# Designing a minibinder for UPF0260 protein CMJ17_18230

This site on UPF0260 protein CMJ17_18230, from Pseudomonadota, sets aromatic rings among acidic side chains, next to a strand with backbone groups available for hydrogen bonding. The chemical problem is to cover the rings and pair with the strand while leaving the carboxylates either water or a polar partner. All structures and binding outcomes here are computed predictions, not experimental measurements.

Target sequence: MSRHKPFWRAKSLEQMTAQEWESLCDGCGLCCLVRFEDEDSGQVIPTRVHCRLFDPETCACSNYAERRKHVPDCIKLTPGNIAKLPWMPLSCAYRRLHEGKDLPAWHPLVTGDPESVHEAGVSIRGQTLNEDELADPEDAWSYAAWDLLEDRSGD

Starting binder sequence: GIRIYNFFFPEGGDNWVLHVEKDMDTGRMIIWKIRLEPQGHNWRIRPQLVTEADVSPENRRKVEAL

Here is the predicted structure of the unmutated complex.
Amino acid sequence: MSRHKPFWRAKSLEQMTAQEWESLCDGCGLCCLVRFEDEDSGQVIPTRVHCRLFDPETCACSNYAERRKHVPDCIKLTPGNIAKLPWMPLSCAYRRLHEGKDLPAWHPLVTGDPESVHEAGVSIRGQTLNEDELADPEDAWSYAAWDLLEDRSGD
Amino acid sequence: GIRIYNFFFPEGGDNWVLHVEKDMDTGRMIIWKIRLEPQGHNWRIRPQLVTEADVSPENRRKVEAL
């Protein structure tokens, strides 16, 4: 590779192909967690409870194409709506690129290894339970995880 | 490590939680009474700082035992 900048440095988010856009997801799983928003401060606190559609082994949605049928408020991320989602993880490539930052060194596009996000300790793999395992849905608060708000980019 | 422990108790009616943060070094506690409102797949909350006097009698005994 004796060449130019990779696409995420050379293109705006709006200029990316659909394939390039989807490849930015690092597979961390953080955006698929049940979240609590403080009405007064606007702070969003994630939990170690994942969406019922999330597959904890692959760290991906098990029904991505039809996810909004089952979870109507699930967001389809676009270049135009990133700024409206300040709760996105600080390490998320979509957020970082929107803010003019580069991909973290552990990002699979940088390493060439899809496991690098997990090996870096960034992902939630092995650390969560399915929301359907809760006796009552509000019990998710007992799994609030303020440590997940820390910047895991490593830069 | 971290010397702050978190304890959670059901409090009052549906969608209320008592959340106690205890500093294990000083014994000092911060007590939150939290209303949990469903918002689609996620939740909105309004934490209220309270004292032991605002806690239900059942939970007051549990908090005193921490």

The starting binder runs its fourth strand along the target's, with Trp43 and Ile45 making backbone hydrogen bonds to the target's stretch from Arg35 to Glu39. Binder Leu36, Trp43 and Ile45 meet target Phe36, while binder Phe8, Val17, Ile34 and Ile45 gather around target Trp141. Each design is made from and compared with the template, meaning the best design so far.

## W43Y and R44L

Predicted binding is reduced by W43Y with R44L. In the template, binder Trp43 rests against target Phe36, Pro137 and Glu138, and binder Arg44 lies along target Glu39. Tyrosine offers a smaller ring, and leucine removes a positive charge beside an acid. Either could matter, but the design has no reliable modelled position from which to read new contacts.

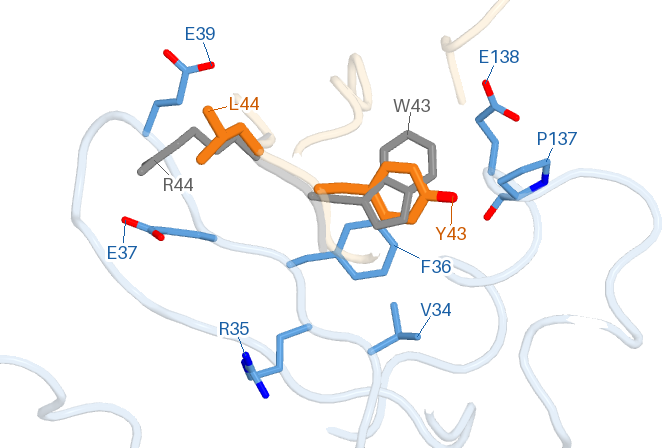
W43Y and R44L near target Phe36, Glu39, Pro137 and Glu138, with old side chains in gray, new ones in orange and target residues in blue. Dashes in these pictures mark polar contacts in a single prediction; the text goes by what most predictions agree on, which may be fewer bonds.

## V17L and N42L

The design carrying V17L and N42L is inferior by the score. Binder Val17 originally touches target Trp141, and binder Asn42 hydrogen-bonds to the backbone of target Arg35. A leucine side chain cannot make that bond, which is one possible cost. The new complex is too uncertain to interpret, and the starting binder remains the template.

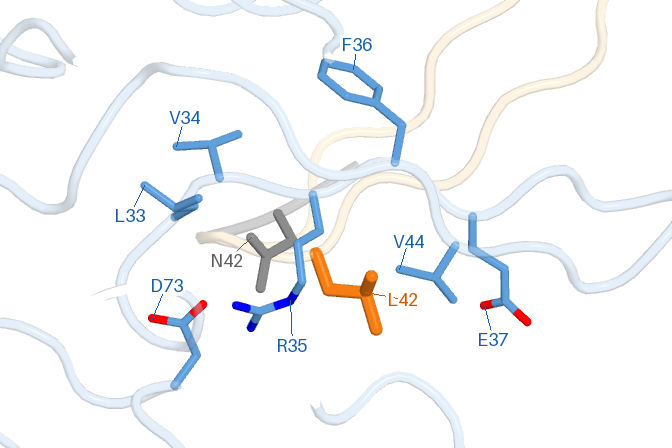
N42L beside target Val34, Arg35 and Asp73.

## L36I

L36I is predicted to destabilize the complex greatly. Leu36, on the binder's third strand, contacts target Phe36 and Glu138, whereas the isoleucine design cannot be placed with confidence. The two side chains have the same size, so branching closer to the backbone may spoil the fit in this setting.

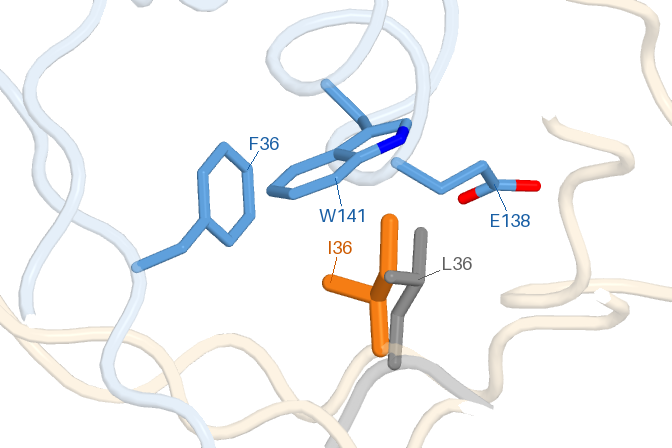
L36I with target Phe36, Glu138 and Trp141.

## R46H

With R46H, predicted binding is improved, and this design becomes the template. Binder Arg46 forms salt bridges with target Glu39 and Asp40, yet the histidine replacing it has no persistent partner on the target.

The benefit may therefore be indirect. Binder Asn6 gains a hydrogen bond to target Trp141, binder His19 comes against the same ring, and binder Phe8 trades target Ser142 for Glu138. Releasing the salt bridges perhaps lets the sheet settle better against the target's helical surface.

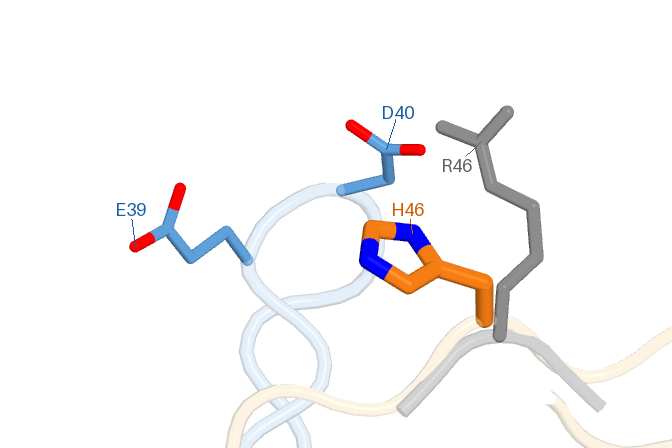
R46H next to target Glu39 and Asp40.

## N42H and R44K

Combining N42H and R44K sharply reduces predicted binding. Binder His42 keeps the bond to the backbone of target Arg35, adds hydrogen bonding to that residue and reaches target Val34. Binder Lys44 preserves the salt bridge that Arg44 makes with target Glu39 in the current template.

The trouble may lie farther away. The contacts of binder Asn6 with target Trp141 by hydrogen bond, and of binder Phe8 with target Glu138 by packing, are lost, and binder Asp14 approaches the like charge of that glutamate.

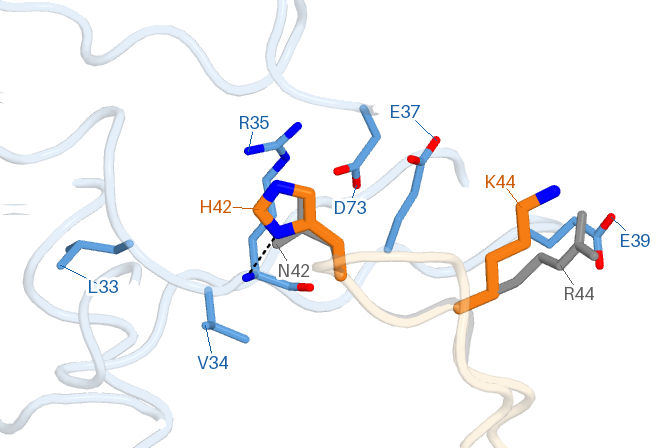
N42H and R44K along target Val34, Arg35, Glu37 and Glu39.

## R44K

R44K alone is far inferior by the score. Lysine lies against target Glu39 and pairs with its charge just as arginine does, so local contacts do not explain the result. Although binder Leu36 gains target Trp141, binder Asn6 again loses its hydrogen bond, and target Glu138 again loses binder Phe8 and has binder Asp14 nearby. These shifts evidently do not require the change at position 42.

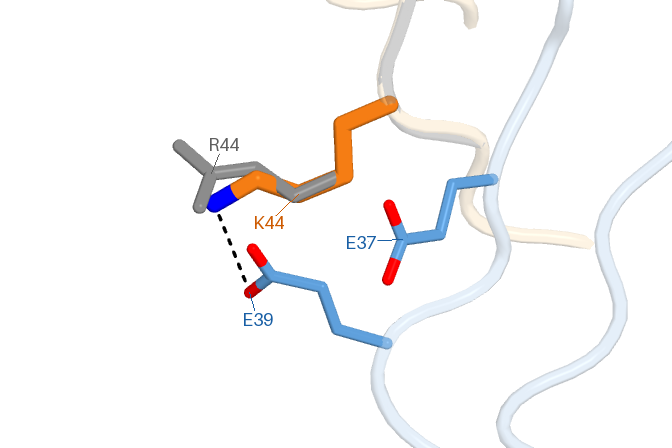
R44K beside target Glu37 and Glu39.

## Q39H and I45S

Together, Q39H and I45S are predicted to destabilize the complex severely. Binder Gln39 only grazes target Glu39 and Asp73, but binder Ile45 sits among target Phe36, Asp38 and Trp141. A small, polar serine would leave those rings less covered, making it the likelier cause. The changes are not separated, however, and no dependable arrangement emerges.

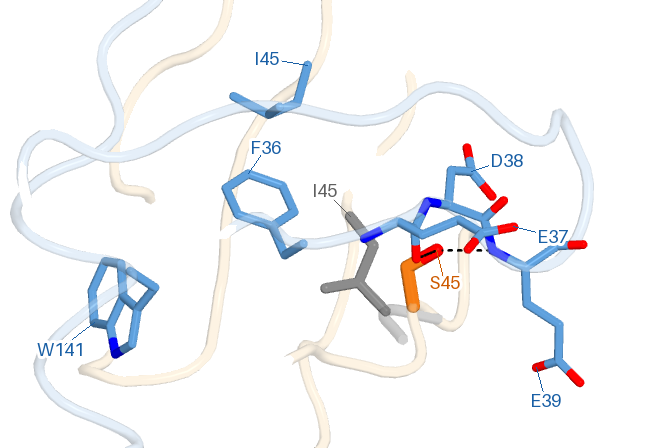
I45S among target Phe36, Asp38 and Trp141.

## Q39M and W43K

Predicted binding is greatly reduced with Q39M and W43K, and the binder's placement becomes uncertain. Methionine replaces the peripheral Gln39, while lysine replaces the broad indole that spans target Phe36, Pro137 and Glu138. A positive charge might seem suited to this acidic neighborhood, but a thin, flexible chain probably cannot supply the same packing.

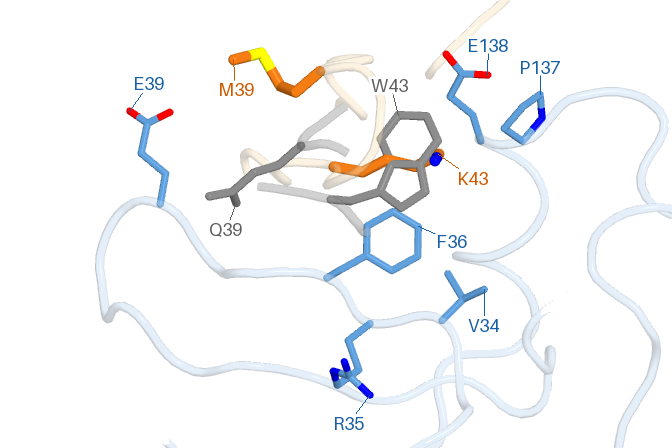
W43K and Q39M with target Phe36, Glu39, Pro137 and Glu138.

## N6Q

The N6Q design is markedly inferior by the score. Asn6, on the binder's first strand, both touches and hydrogen-bonds to target Trp141; glutamine lies against target Trp146 instead. Binder Phe8 also gains Trp146 and leaves target Glu138. The amide is the same, so the extra methylene appears to carry it out of position, and new contacts from binder Asn15 and Leu36 do not compensate.

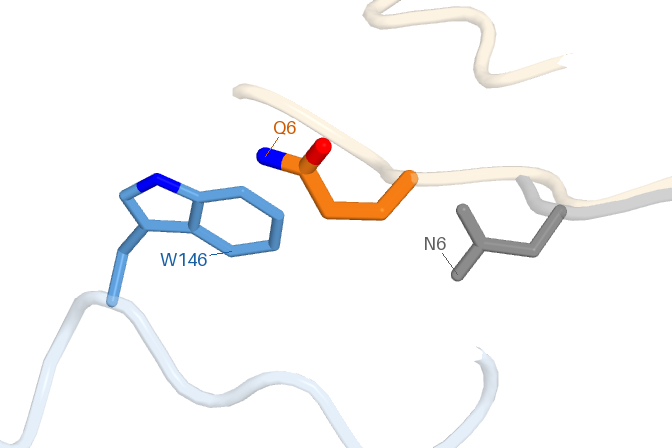
N6Q near target Trp146, with the old binder superimposed on the new pose.

## F8S and L36I

F8S paired with L36I reduces predicted binding. Binder Phe8 covers target Glu138, Asp139 and Trp141; serine keeps Glu138 and hydrogen-bonds to Asp139 but gives up the tryptophan. Binder Ile36 retains target Phe36 and adds Glu138.

Elsewhere, binder His41 exchanges its bond to target Glu131 for backbone pairing with target Arg35, and binder Asn42 loses its bond there. The setback is milder than that of L36I alone, but the templates differ, so serine cannot be credited.

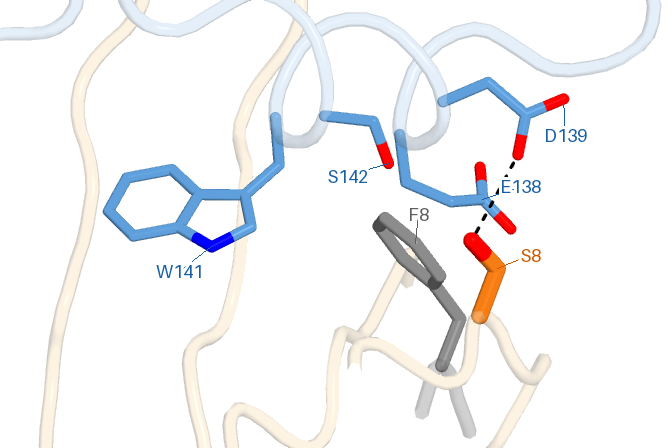
F8S facing target Glu138, Asp139 and Trp141.

## Q39M and R44A

Q39M with R44A is predicted to destabilize the complex substantially. Binder Met39 finds target Glu37, and binder Ala44 still touches target Glu39 but cannot form the salt bridge. The missing charge may contribute. However, the losses at binder Asn6 and Phe8 and the approach of binder Asp14 to target Glu138 mirror R44K, where the charge is kept, which suggests a wider shift of the interface.

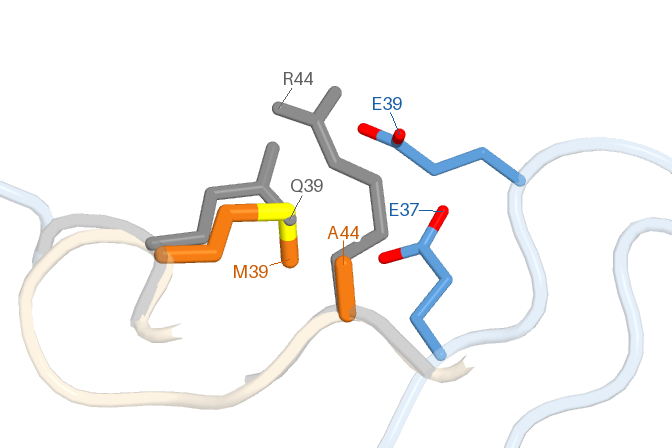
R44A and Q39M beside target Glu37 and Glu39.

## N42D and I45L

By the score, the design with N42D and I45L is far inferior. Aspartate lacks the amide donor that binder Asn42 can offer the backbone of target Arg35, and it brings negative charge to an acidic site. Leucine reshapes the side chain lying against target Phe36 and Trp141. Without a trustworthy model of this complex, either explanation remains open.

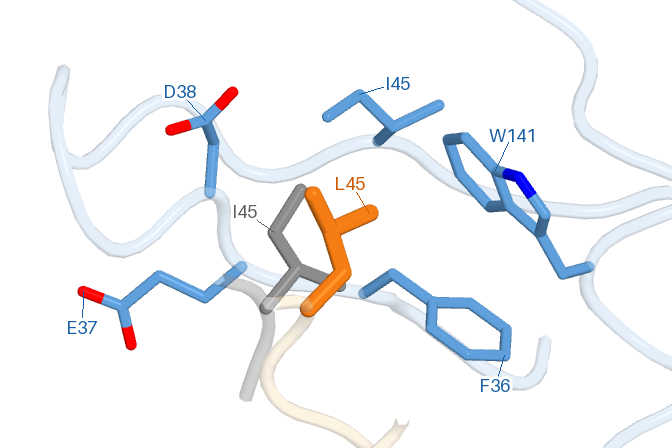
I45L near target Phe36, Asp38 and Trp141.

## I45M

I45M strongly reduces predicted binding. Methionine keeps the contacts with target Phe36, Asp38 and Trp141 and the backbone bond to Glu37. It also packs against Glu37, Gln43 and the target's own Ile45, so the contacts offer no clear reason for the drop. Isoleucine's branched, strand-favoring shape may be worth more here than the reach of a flexible chain.

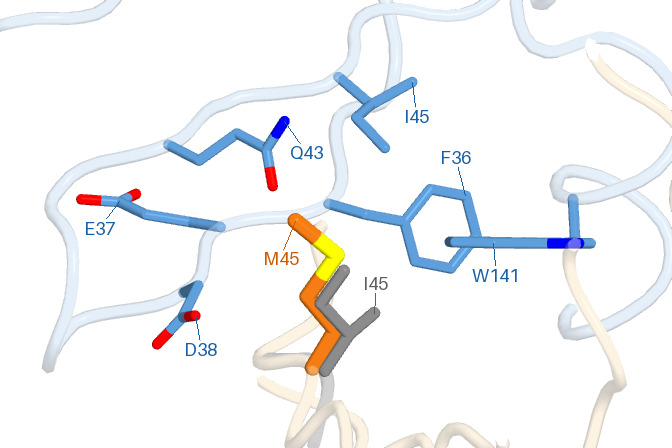
I45M surrounded by target Phe36, Glu37, Asp38, Gln43, Ile45 and Trp141.

## F8Y and L36H

A large destabilization of the complex is predicted for F8Y with L36H, and the new contacts cannot be assigned reliably. Tyrosine adds a hydroxyl to the binder ring that meets target Glu138, Asp139 and Trp141. Histidine puts a polar ring where leucine touches target Phe36. Either could bury a polar group without a partner.

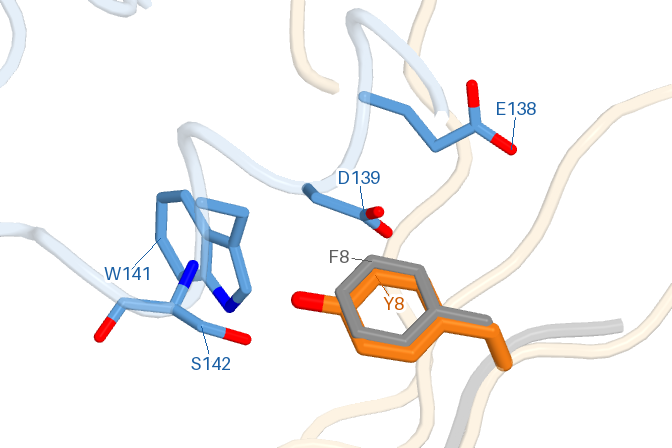
F8Y near target Glu138, Asp139 and Trp141, with the variant overlaid on the template's pose.

## N15S and R44K

The design combining N15S and R44K is superior by the score and becomes the template, with His46 retained. On the binder's second strand, Asn15 only brushes target Glu138, whereas Ser15 hydrogen-bonds to it. Binder Lys44 maintains the salt bridge to target Glu39.

Because R44K alone does much worse on the same template, the comparison points to Ser15, whose short hydroxyl may hold the sheet in place against Glu138. Consistent with this, the contacts of binder Asn6 and Phe8 survive. N15S by itself is untested.

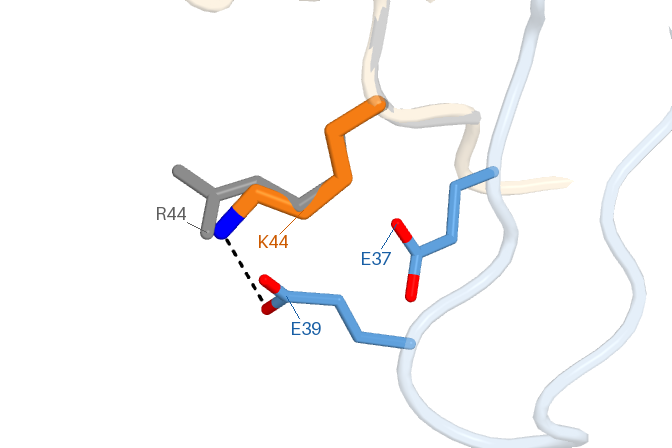
R44K with target Glu37 and Glu39.

## V17Y and K44R

Predicted binding is much reduced by V17Y with K44R, so the template keeps Val17 and Lys44. Binder Tyr17 still touches target Trp141 and adds a bond to the backbone of target Glu138, while binder Arg44 keeps the salt bridge. But binder Phe8 loses target Asp139 and Trp141, and binder His19 loses its hydrogen bond to that tryptophan. The larger ring may crowd its neighbors, though its effect is not isolated.

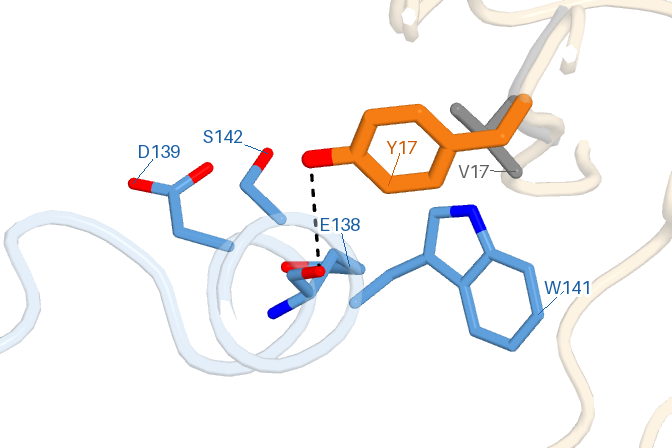
V17Y against target Glu138 and Trp141.

## W43Y and I45Q

W43Y and I45Q together are predicted to destabilize the complex greatly. Both alter binder residues that pair with the target strand and cover target Phe36. A smaller ring at one position and a polar amide at the other plausibly weaken that nonpolar patch, but the modelled placement is too doubtful to show how.

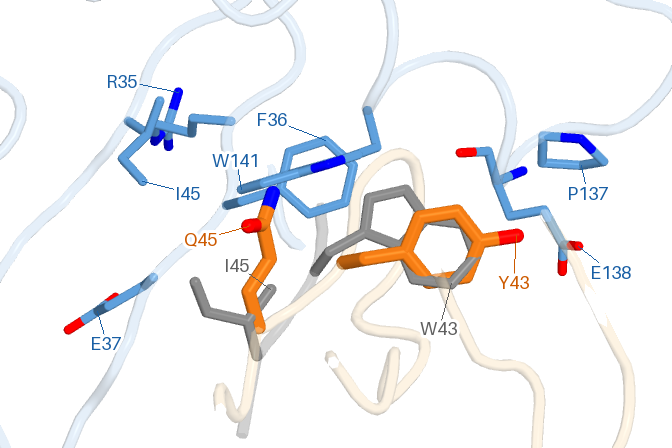
W43Y and I45Q near target Phe36, Pro137 and Trp141, with the variant overlaid on the template's pose.

## N15S, R44K and R46H together

The best design overall carries N15S, R44K and R46H. It is far superior to the starting binder by the score, and its interface is predicted with confidence.

Final binder sequence: GIRIYNFFFPEGGDSWVLHVEKDMDTGRMIIWKIRLEPQGHNWKIHPQLVTEADVSPENRRKVEAL

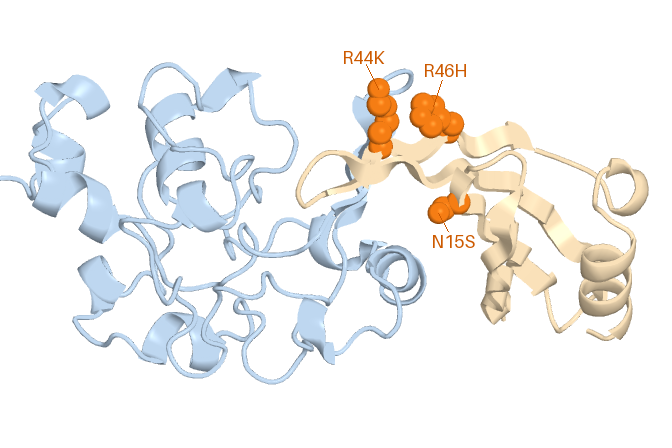
The whole final complex, with the target in pale blue, the binder in pale orange and the side chains changed by N15S, R44K and R46H as orange spheres.

## What this target wants from a binder

The predictions favor a binder strand that pairs with the backbone of target Arg35 and Glu37, with a broad aromatic at Trp43 and a branched hydrocarbon at Ile45. These join binder Leu36 over target Phe36. Around target Trp141, they favor the binder's aromatic Phe8, compact Val17 and Ile34, and hydrogen-bonding Asn6 and His19.

At the polar margins, the preferred binder residues are Ser15 for target Glu138, His41 for target Glu131 and Asn42 for the backbone of target Arg35. A positive side chain at binder position 44 complements target Glu39, although lysine is favored only alongside Ser15. At binder position 46, histidine is preferred to a salt-bridging arginine.

The predictions disfavor lengthening binder Asn6, swapping Leu36 for isoleucine and replacing Ile45 with methionine. Paired changes also argue, less directly, against shrinking Trp43 or Phe8, enlarging Val17, or making positions 36 and 45 polar. They caution as well against arrangements that bring binder Asp14 toward target Glu138, or that add contacts at the expense of the existing fit around target Trp141.